Q: The target is thioredoxin from Candidatus Borkfalkia: MVREMNTDDFRAALKEGKTLVADFWAAWCGPCRMLGPVLDALSEDYGEKADFVKVNVDDNPDIAEEYGIMSIPCVMVFKNGELSGKNVGFVPKETMREFIDKNI

The starting nanobody, numbered sequentially like the target, is: EVQLVESGGGLVQPGGSLRLSCAASGYISDDYRVGWYRQAPGKGREFVAAIFGSGLAFYADSVKGRFTISRDNSKNTVYLQMNSLRAEDTAVYYCAAGEKGSVKPDYWGQGTQVTVSS

Computed backbone of the complex, before any changes:
């Protein structure tokens, strides 16, 4: 399951050293709507290995600026609280799986 | 370059309606979204609605069913029809235009005040 986070939740999770797969999205972003189900399905496969989260960039502009998120959809993987990898744009499920596995 | 000019703001009673206009003074690619953000006093900026050159429209959940965005290409103008207005809709409404997929709009209007009050 992909959990929605606001700025405070996101910063707290990273400060705690969590491993996150973070989906940055917005309501007007068509490809973001296509990527959502892909990440939702993948989230079932990772259990405790990673927390899947989503952050709305219109509602949380400070985080988007902090991490230099200029284009969406954007998926960032954090390993033990540190940025490990970034993927911009839509990719199919198995490509996204490979990206996540490489970065956790 | 492109300039965005809002109009149509004002004071309205709860349950009332207003129509905002955003006139553009230059070419905007069909791949651009043109739409509206709003900012209430002491709050952050919030997405309201956007429409692409294709006519495809998107809405924030808080306004879905009450607001309708549309465009008139012959006048290079985007409209926001706001119905069933509530006190929480009180804000400065900004027209903005941005590329498909880009987080930050490239162009912003000056803003128009909408006040919903008894």
């Amino acid at each position: 399951m992909v959990r929605e986070m606001n700025t405070d939740d996101f910063r707290a999770a990273l400060k705690e050293g969590k491993t996150l797969v973070a989906d940055f999205w917005a309501a007007w972003c068509g490809p973001c709507r296509m990527l959502g189900p892909v990440l939702d399905a993948l989230s079932e496969d990772y259990g405790e290995k990673a927390d899947f989260v989503k952050v709305n960039v219109d509602d949380n502009p400070d985080i988007a600026e902090e991490y230099g998120i200029m284009s969406i959809p954007c998926v960032m993987v954090f390993k033990n609280g540190e940025l490990s990898g970034k993927n911009v744009g839509f990719v199919p499920k198995e490509t996204m799986r490979e990206f996540i596995d490489k970065n956790i | 370059e492109v300039q965005l000019v809002e109009s149509g703001g004002g004071l309205v009673q709860p349950g009332g309606s207003l129509r905002l206009s955003c006139a553009a003074s230059g070419y905007i690619s069909d791949d651009y979204r043109v739409g509206w953000y709003r900012q209430a006093p002491g709050k952050g900026r919030e997405f309201v609605a956007a429409i692409f050159g294709s006519g495809l429209a998107f809405y924030a959940d808080s306004v879905k069913g009450r607001f309708t965005i549309s465009r008139d290409n012959s006048k290079n103008t985007v409209y926001l029809q706001m119905n069933s207005l509530r006190a929480e809709d009180t804000a400065v409404y900004y027209c903005a235009a941005g590329e498909k997929g880009s987080v930050k709009p490239d162009y912003w209007g000056q803003g128009t005040q909408v006040t919903v009050s008894s």

A: All structures and binding effects here come from computation, not measurement.

Q: What does the binder edit V103L do to binding?

A: Predicted binding suffers badly, and the parent stays. In CDR3, V103 nestles against target V57 and I69 through I72, with a backbone hydrogen bond to M70. The leucine variant has no reliable placement, suggesting little room for a longer side chain.

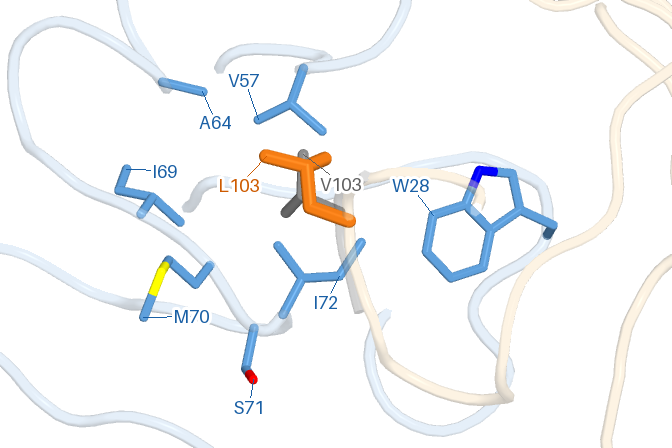
V103L near target V57, I69, M70 and I72, with the old side chain gray, the new one orange and target residues blue. Only one of the repeated predictions is pictured each time, with dashes for its possible hydrogen bonds; the text follows the consensus of the predictions, so the two can differ.

Q: What is the binding consequence of F58Y+G101K?

A: Much weaker predicted binding, so neither edit is kept. F58 in CDR2 rests against target A27, W28 and R33, while G101 in CDR3 hydrogen-bonds to target I72, backbone to backbone. The variant cannot be placed with confidence, and either edit could be responsible.

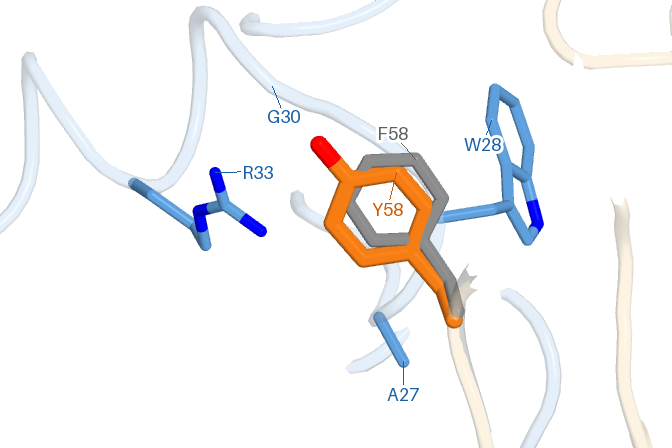
F58Y, laid onto the parent's pose, beside target A27, W28, G30 and R33.

Q: Is F58W+G101I an upgrade over the parent?

A: No, it's a large predicted downgrade and is dropped. Again no dependable pose emerges. Both side chains grow, so crowding is plausible, though its source is unclear.

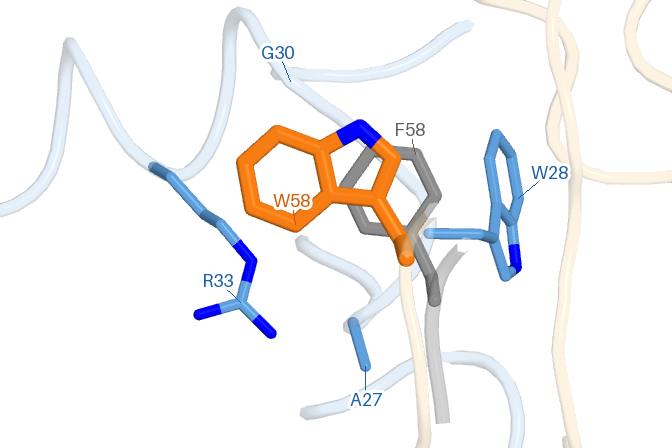
F58W beside target A27, W28, G30 and R33.

Q: Does F52Y+S102Y enhance binding?

A: Yes, it enhances predicted binding and becomes the parent. F52 in CDR2 only grazes target W28, whereas tyrosine, with its added hydroxyl, hydrogen-bonds to that residue's backbone. Position 102 in CDR3 brushes target W28, M70 and S71 both before and after. Binder F58 gains target G30, and V103 loses S71. The new bond is an appealing explanation, but the edits arrive together.

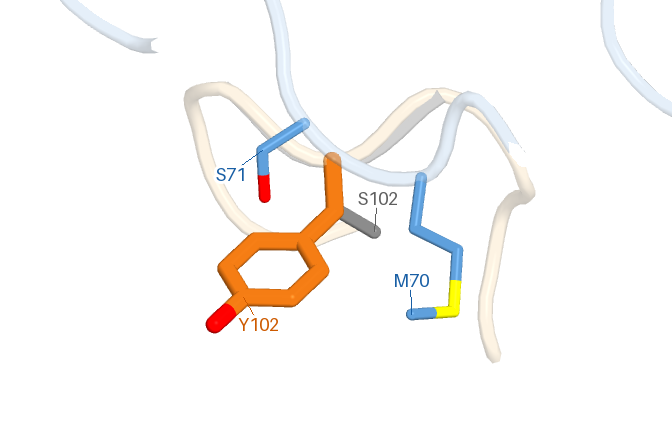
S102Y beside target M70 and S71.

Q: Is Y52E bad news for binding?

A: Neither good nor bad: predicted binding is about the same, and Y52 stays. Glutamate loses the bond to target W28 and makes no lasting contact, so that bond appears dispensable in this parent.

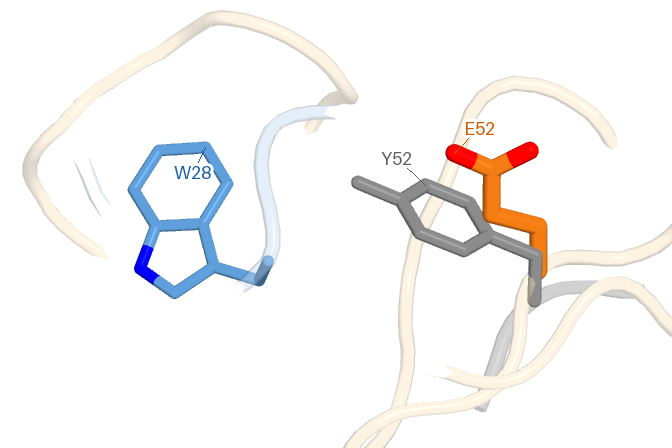
Y52E beside target W28.

Q: How does G101L affect binding?

A: Predicted binding falls sharply, and the parent stands. Glycine's backbone bond to target I72 gives way to an uncertain pose. With its present neighbours, this position seems to accommodate leucine poorly.

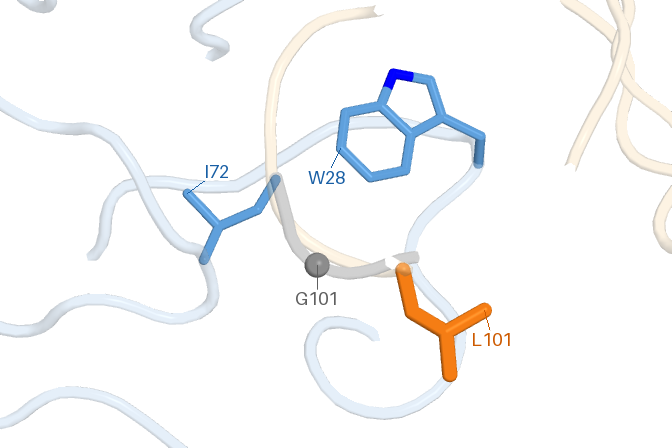
G101L, laid onto the parent's pose, near target W28 and I72.

Q: What follows from K100A+G101L?

A: Enhanced predicted binding, and both edits carry forward. Binder K100 has no steady contact, while alanine lightly touches target W28. L101 keeps the backbone bond to I72 and adds a hydrophobic contact with target P31, although binder V103 loses I72. Since G101L alone does poorly, K100A makes the difference, perhaps because removing the long, charged lysine lets the loop seat the leucine.

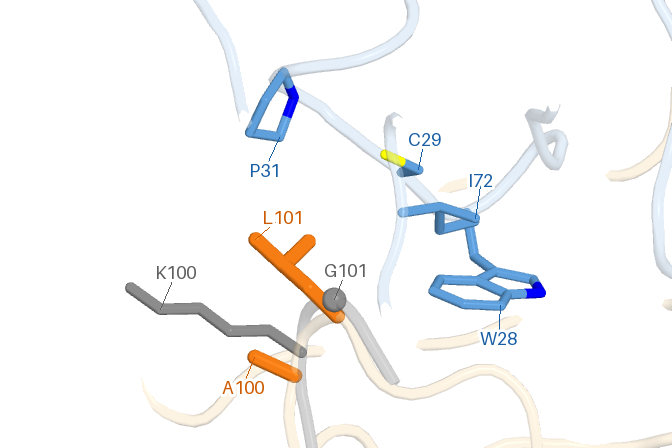
K100A+G101L near target W28, C29, P31 and I72.

Q: Is Y52F an improvement on the parent?

A: No, it's a steep predicted decline, so Y52 remains. Removing the hydroxyl that bonds to target W28 leaves no trustworthy pose. Glutamate is tolerated in the earlier parent without that bond, so either its importance depends on the surrounding sequence or this site prefers a polar group.

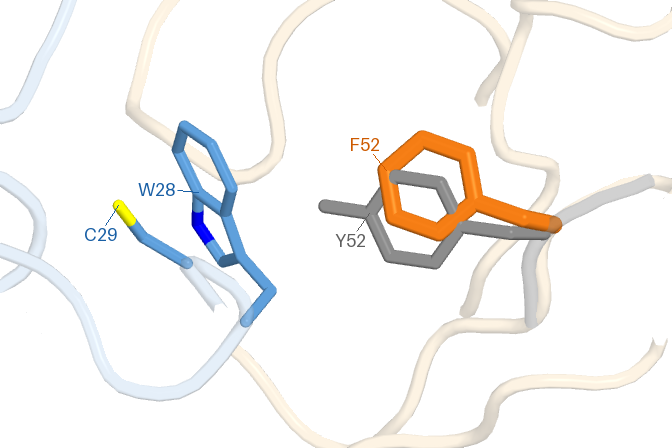
Y52F, laid onto the parent's pose, beside target W28 and C29.

Q: Does F58Y+L101Y strengthen binding?

A: No, it reduces predicted binding and is set aside. Y58 retains target W28, G30 and R33 but loses A27. Like leucine, Y101 meets target P31 and bonds to I72, so the larger ring gains no evident contact.

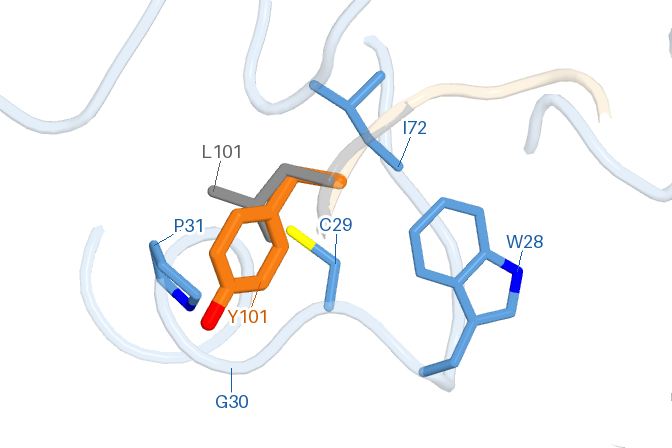
L101Y near target W28, C29, G30, P31 and I72.

Q: Is F58W+L101Y bad news?

A: Yes, very bad in the prediction, and the parent is unchanged. W58 keeps phenylalanine's partners, and Y101 even adds target C29, so the contacts don't explain the loss. Only position 58 differs from the previous variant, suggesting tryptophan suits it less than tyrosine.

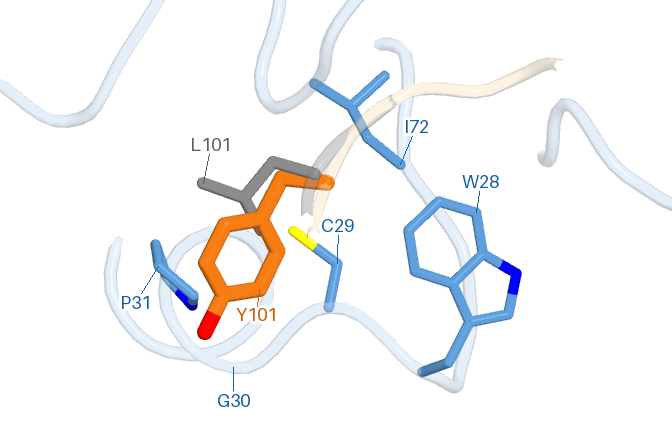
L101Y, from the variant with W58, near target W28, C29, G30, P31 and I72.

Q: What is the effect of Y52F+S54D?

A: Predicted binding suffers greatly, and both are discarded. F52 merely skims target W28 without the hydrogen bond, and neither serine nor aspartate at CDR2 position 54 holds a contact. Binder F58 loses target G30, while V103 gains I72 and binder K104 reaches target E65. The result echoes Y52F alone, leaving the role of S54D unclear.

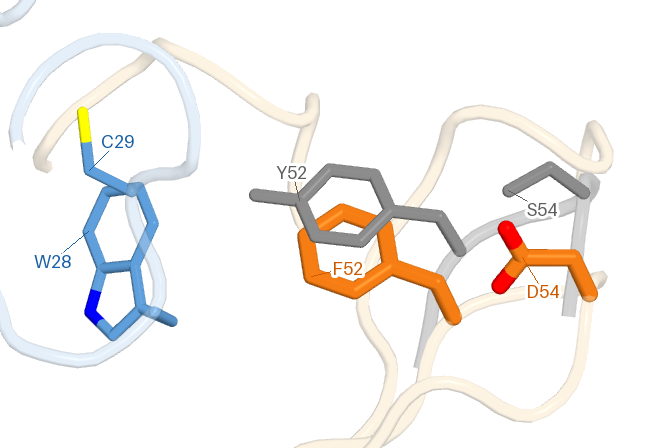
Y52F+S54D, with target W28 and C29.

Q: How does binding respond to Y52L+Y59L?

A: It is predicted to be far weaker, so both tyrosines stay. L52 trades the bond to target W28 for a glancing touch, and position 59 loses its faint contact with target A27 and R33. Binder F47 also loses A27, and F58 loses G30. This fits a dislike of purely hydrophobic residues at 52, though Y59L may contribute.

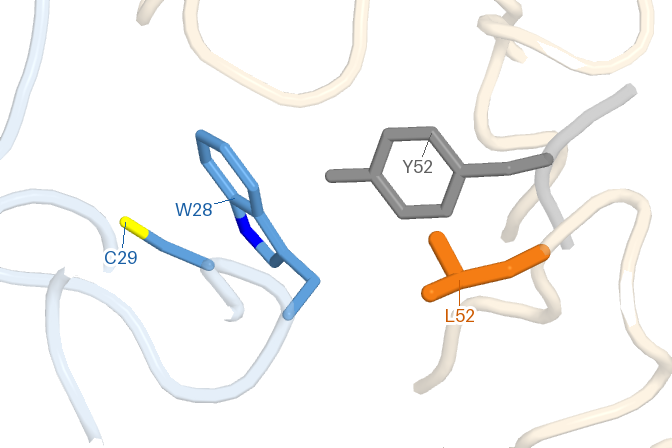
Y52L beside target W28 and C29.

Q: Is G98A an upgrade?

A: Yes, it's a predicted upgrade and becomes the parent. Neither residue at this CDR3 position has a steady target contact, but binder L101 now reaches target C29. Alanine is less flexible than glycine and may steady the loop in a useful shape.

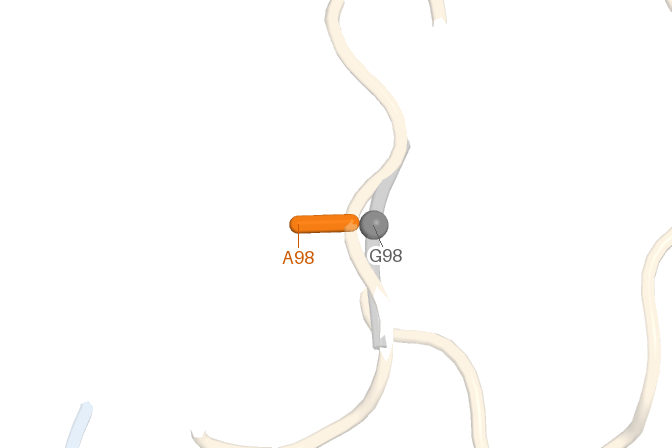
G98A, with no target residue close enough to be drawn.

Q: Does S54D+V103P enhance binding?

A: No, predicted binding drops, and the parent holds. Position 54 still makes no lasting contact. P103 keeps target V57 but loses I69 and M70, including the backbone bond, plausibly because proline has no amide hydrogen to donate. Binder Y37 and Y102 settle against target D58 and M70 respectively, while F58 loses A27. S54D cannot be ruled out as a contributor.

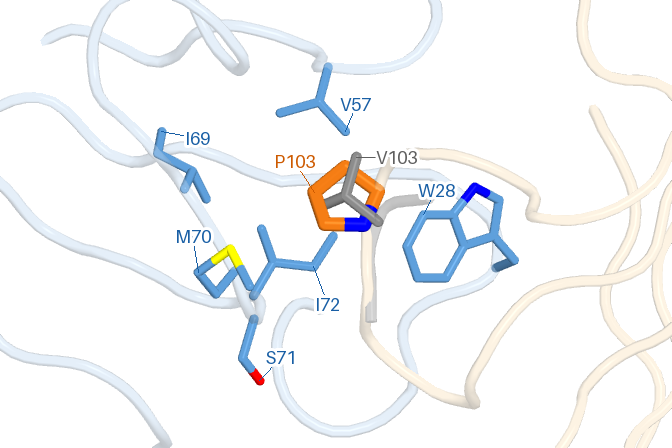
V103P near target V57, I69, M70, S71 and I72.

Q: Is L101N+Y102W bad news?

A: Yes, the predicted loss is large, and neither is kept. Polar N101 preserves the backbone bond to target I72 but gives up leucine's contacts with W28, C29 and P31. W102 leans more firmly on target M70 and binder V103 regains I72, but binder Y37 loses its hydrogen bond to target D58. Lost hydrophobic contact at 101 is a likely factor, though it isn't isolated.

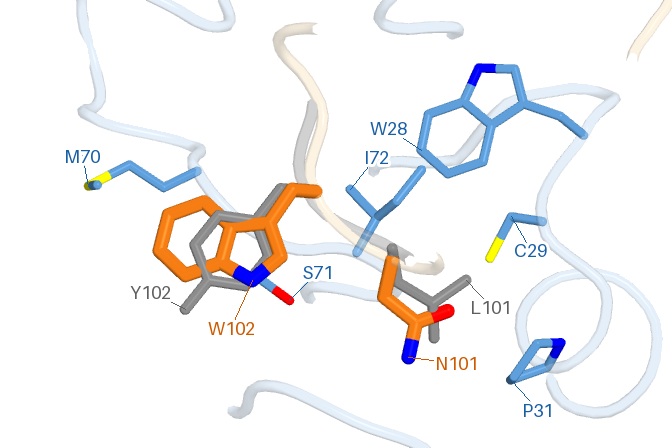
L101N+Y102W near target W28, C29, P31, M70, S71 and I72.

Q: What does R33K+Y102S in the binder do?

A: Predicted binding suffers heavily, so the parent stays. In CDR1, lysine lies against target W28 as arginine does, and serine at 102 makes the same light contacts as tyrosine. Elsewhere, binder V103 gains target S71 and I72, but Y37 loses its bond to D58, F58 loses A27 and L101 loses C29. The interface may shift as a whole, through either edit.

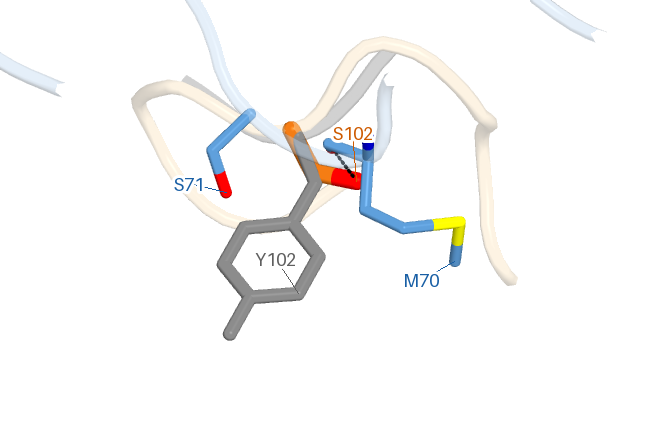
Y102S beside target M70 and S71.

Q: Which design is best overall?

A: The one carrying F52Y+G98A+K100A+G101L+S102Y, predicted to bind far better than the start, with a confidently modelled interface: EVQLVESGGGLVQPGGSLRLSCAASGYISDDYRVGWYRQAPGKGREFVAAIYGSGLAFYADSVKGRFTISRDNSKNTVYLQMNSLRAEDTAVYYCAAAEALYVKPDYWGQGTQVTVSS

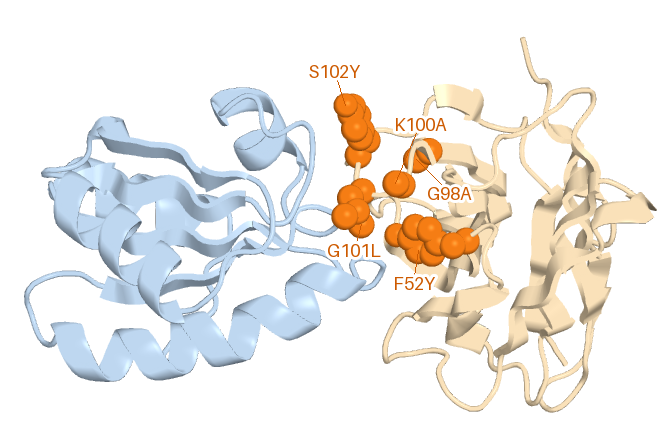
The final complex, with the target pale blue, the binder pale orange and side chains that differ from the start as orange spheres.

Q: What does this target want from a binder?

A: The predictions favor surrounding target W28 and its neighbours with binder R33, aromatic F47 and F58, and Y52, whose hydroxyl can reach the W28 backbone. Framework Y37 adds a hydrogen bond to target D58.

In CDR3, they favor backbone bonds from position 101 to target I72 and from 103 to target M70. Compact, hydrophobic valine suits 103, against target V57, I69 and M70. Leucine suits 101, against target W28, C29 and P31, when paired with alanine at 100. Alanine at 98 appears to help indirectly, and tyrosine stays at 102, though its own contribution is unresolved.

The predictions argue against leucine at 103, L101 beside K100, and purely hydrophobic replacements for Y52. On evidence from paired edits only, they also discourage proline at 103, larger rings at 58, and asparagine or tyrosine at 101.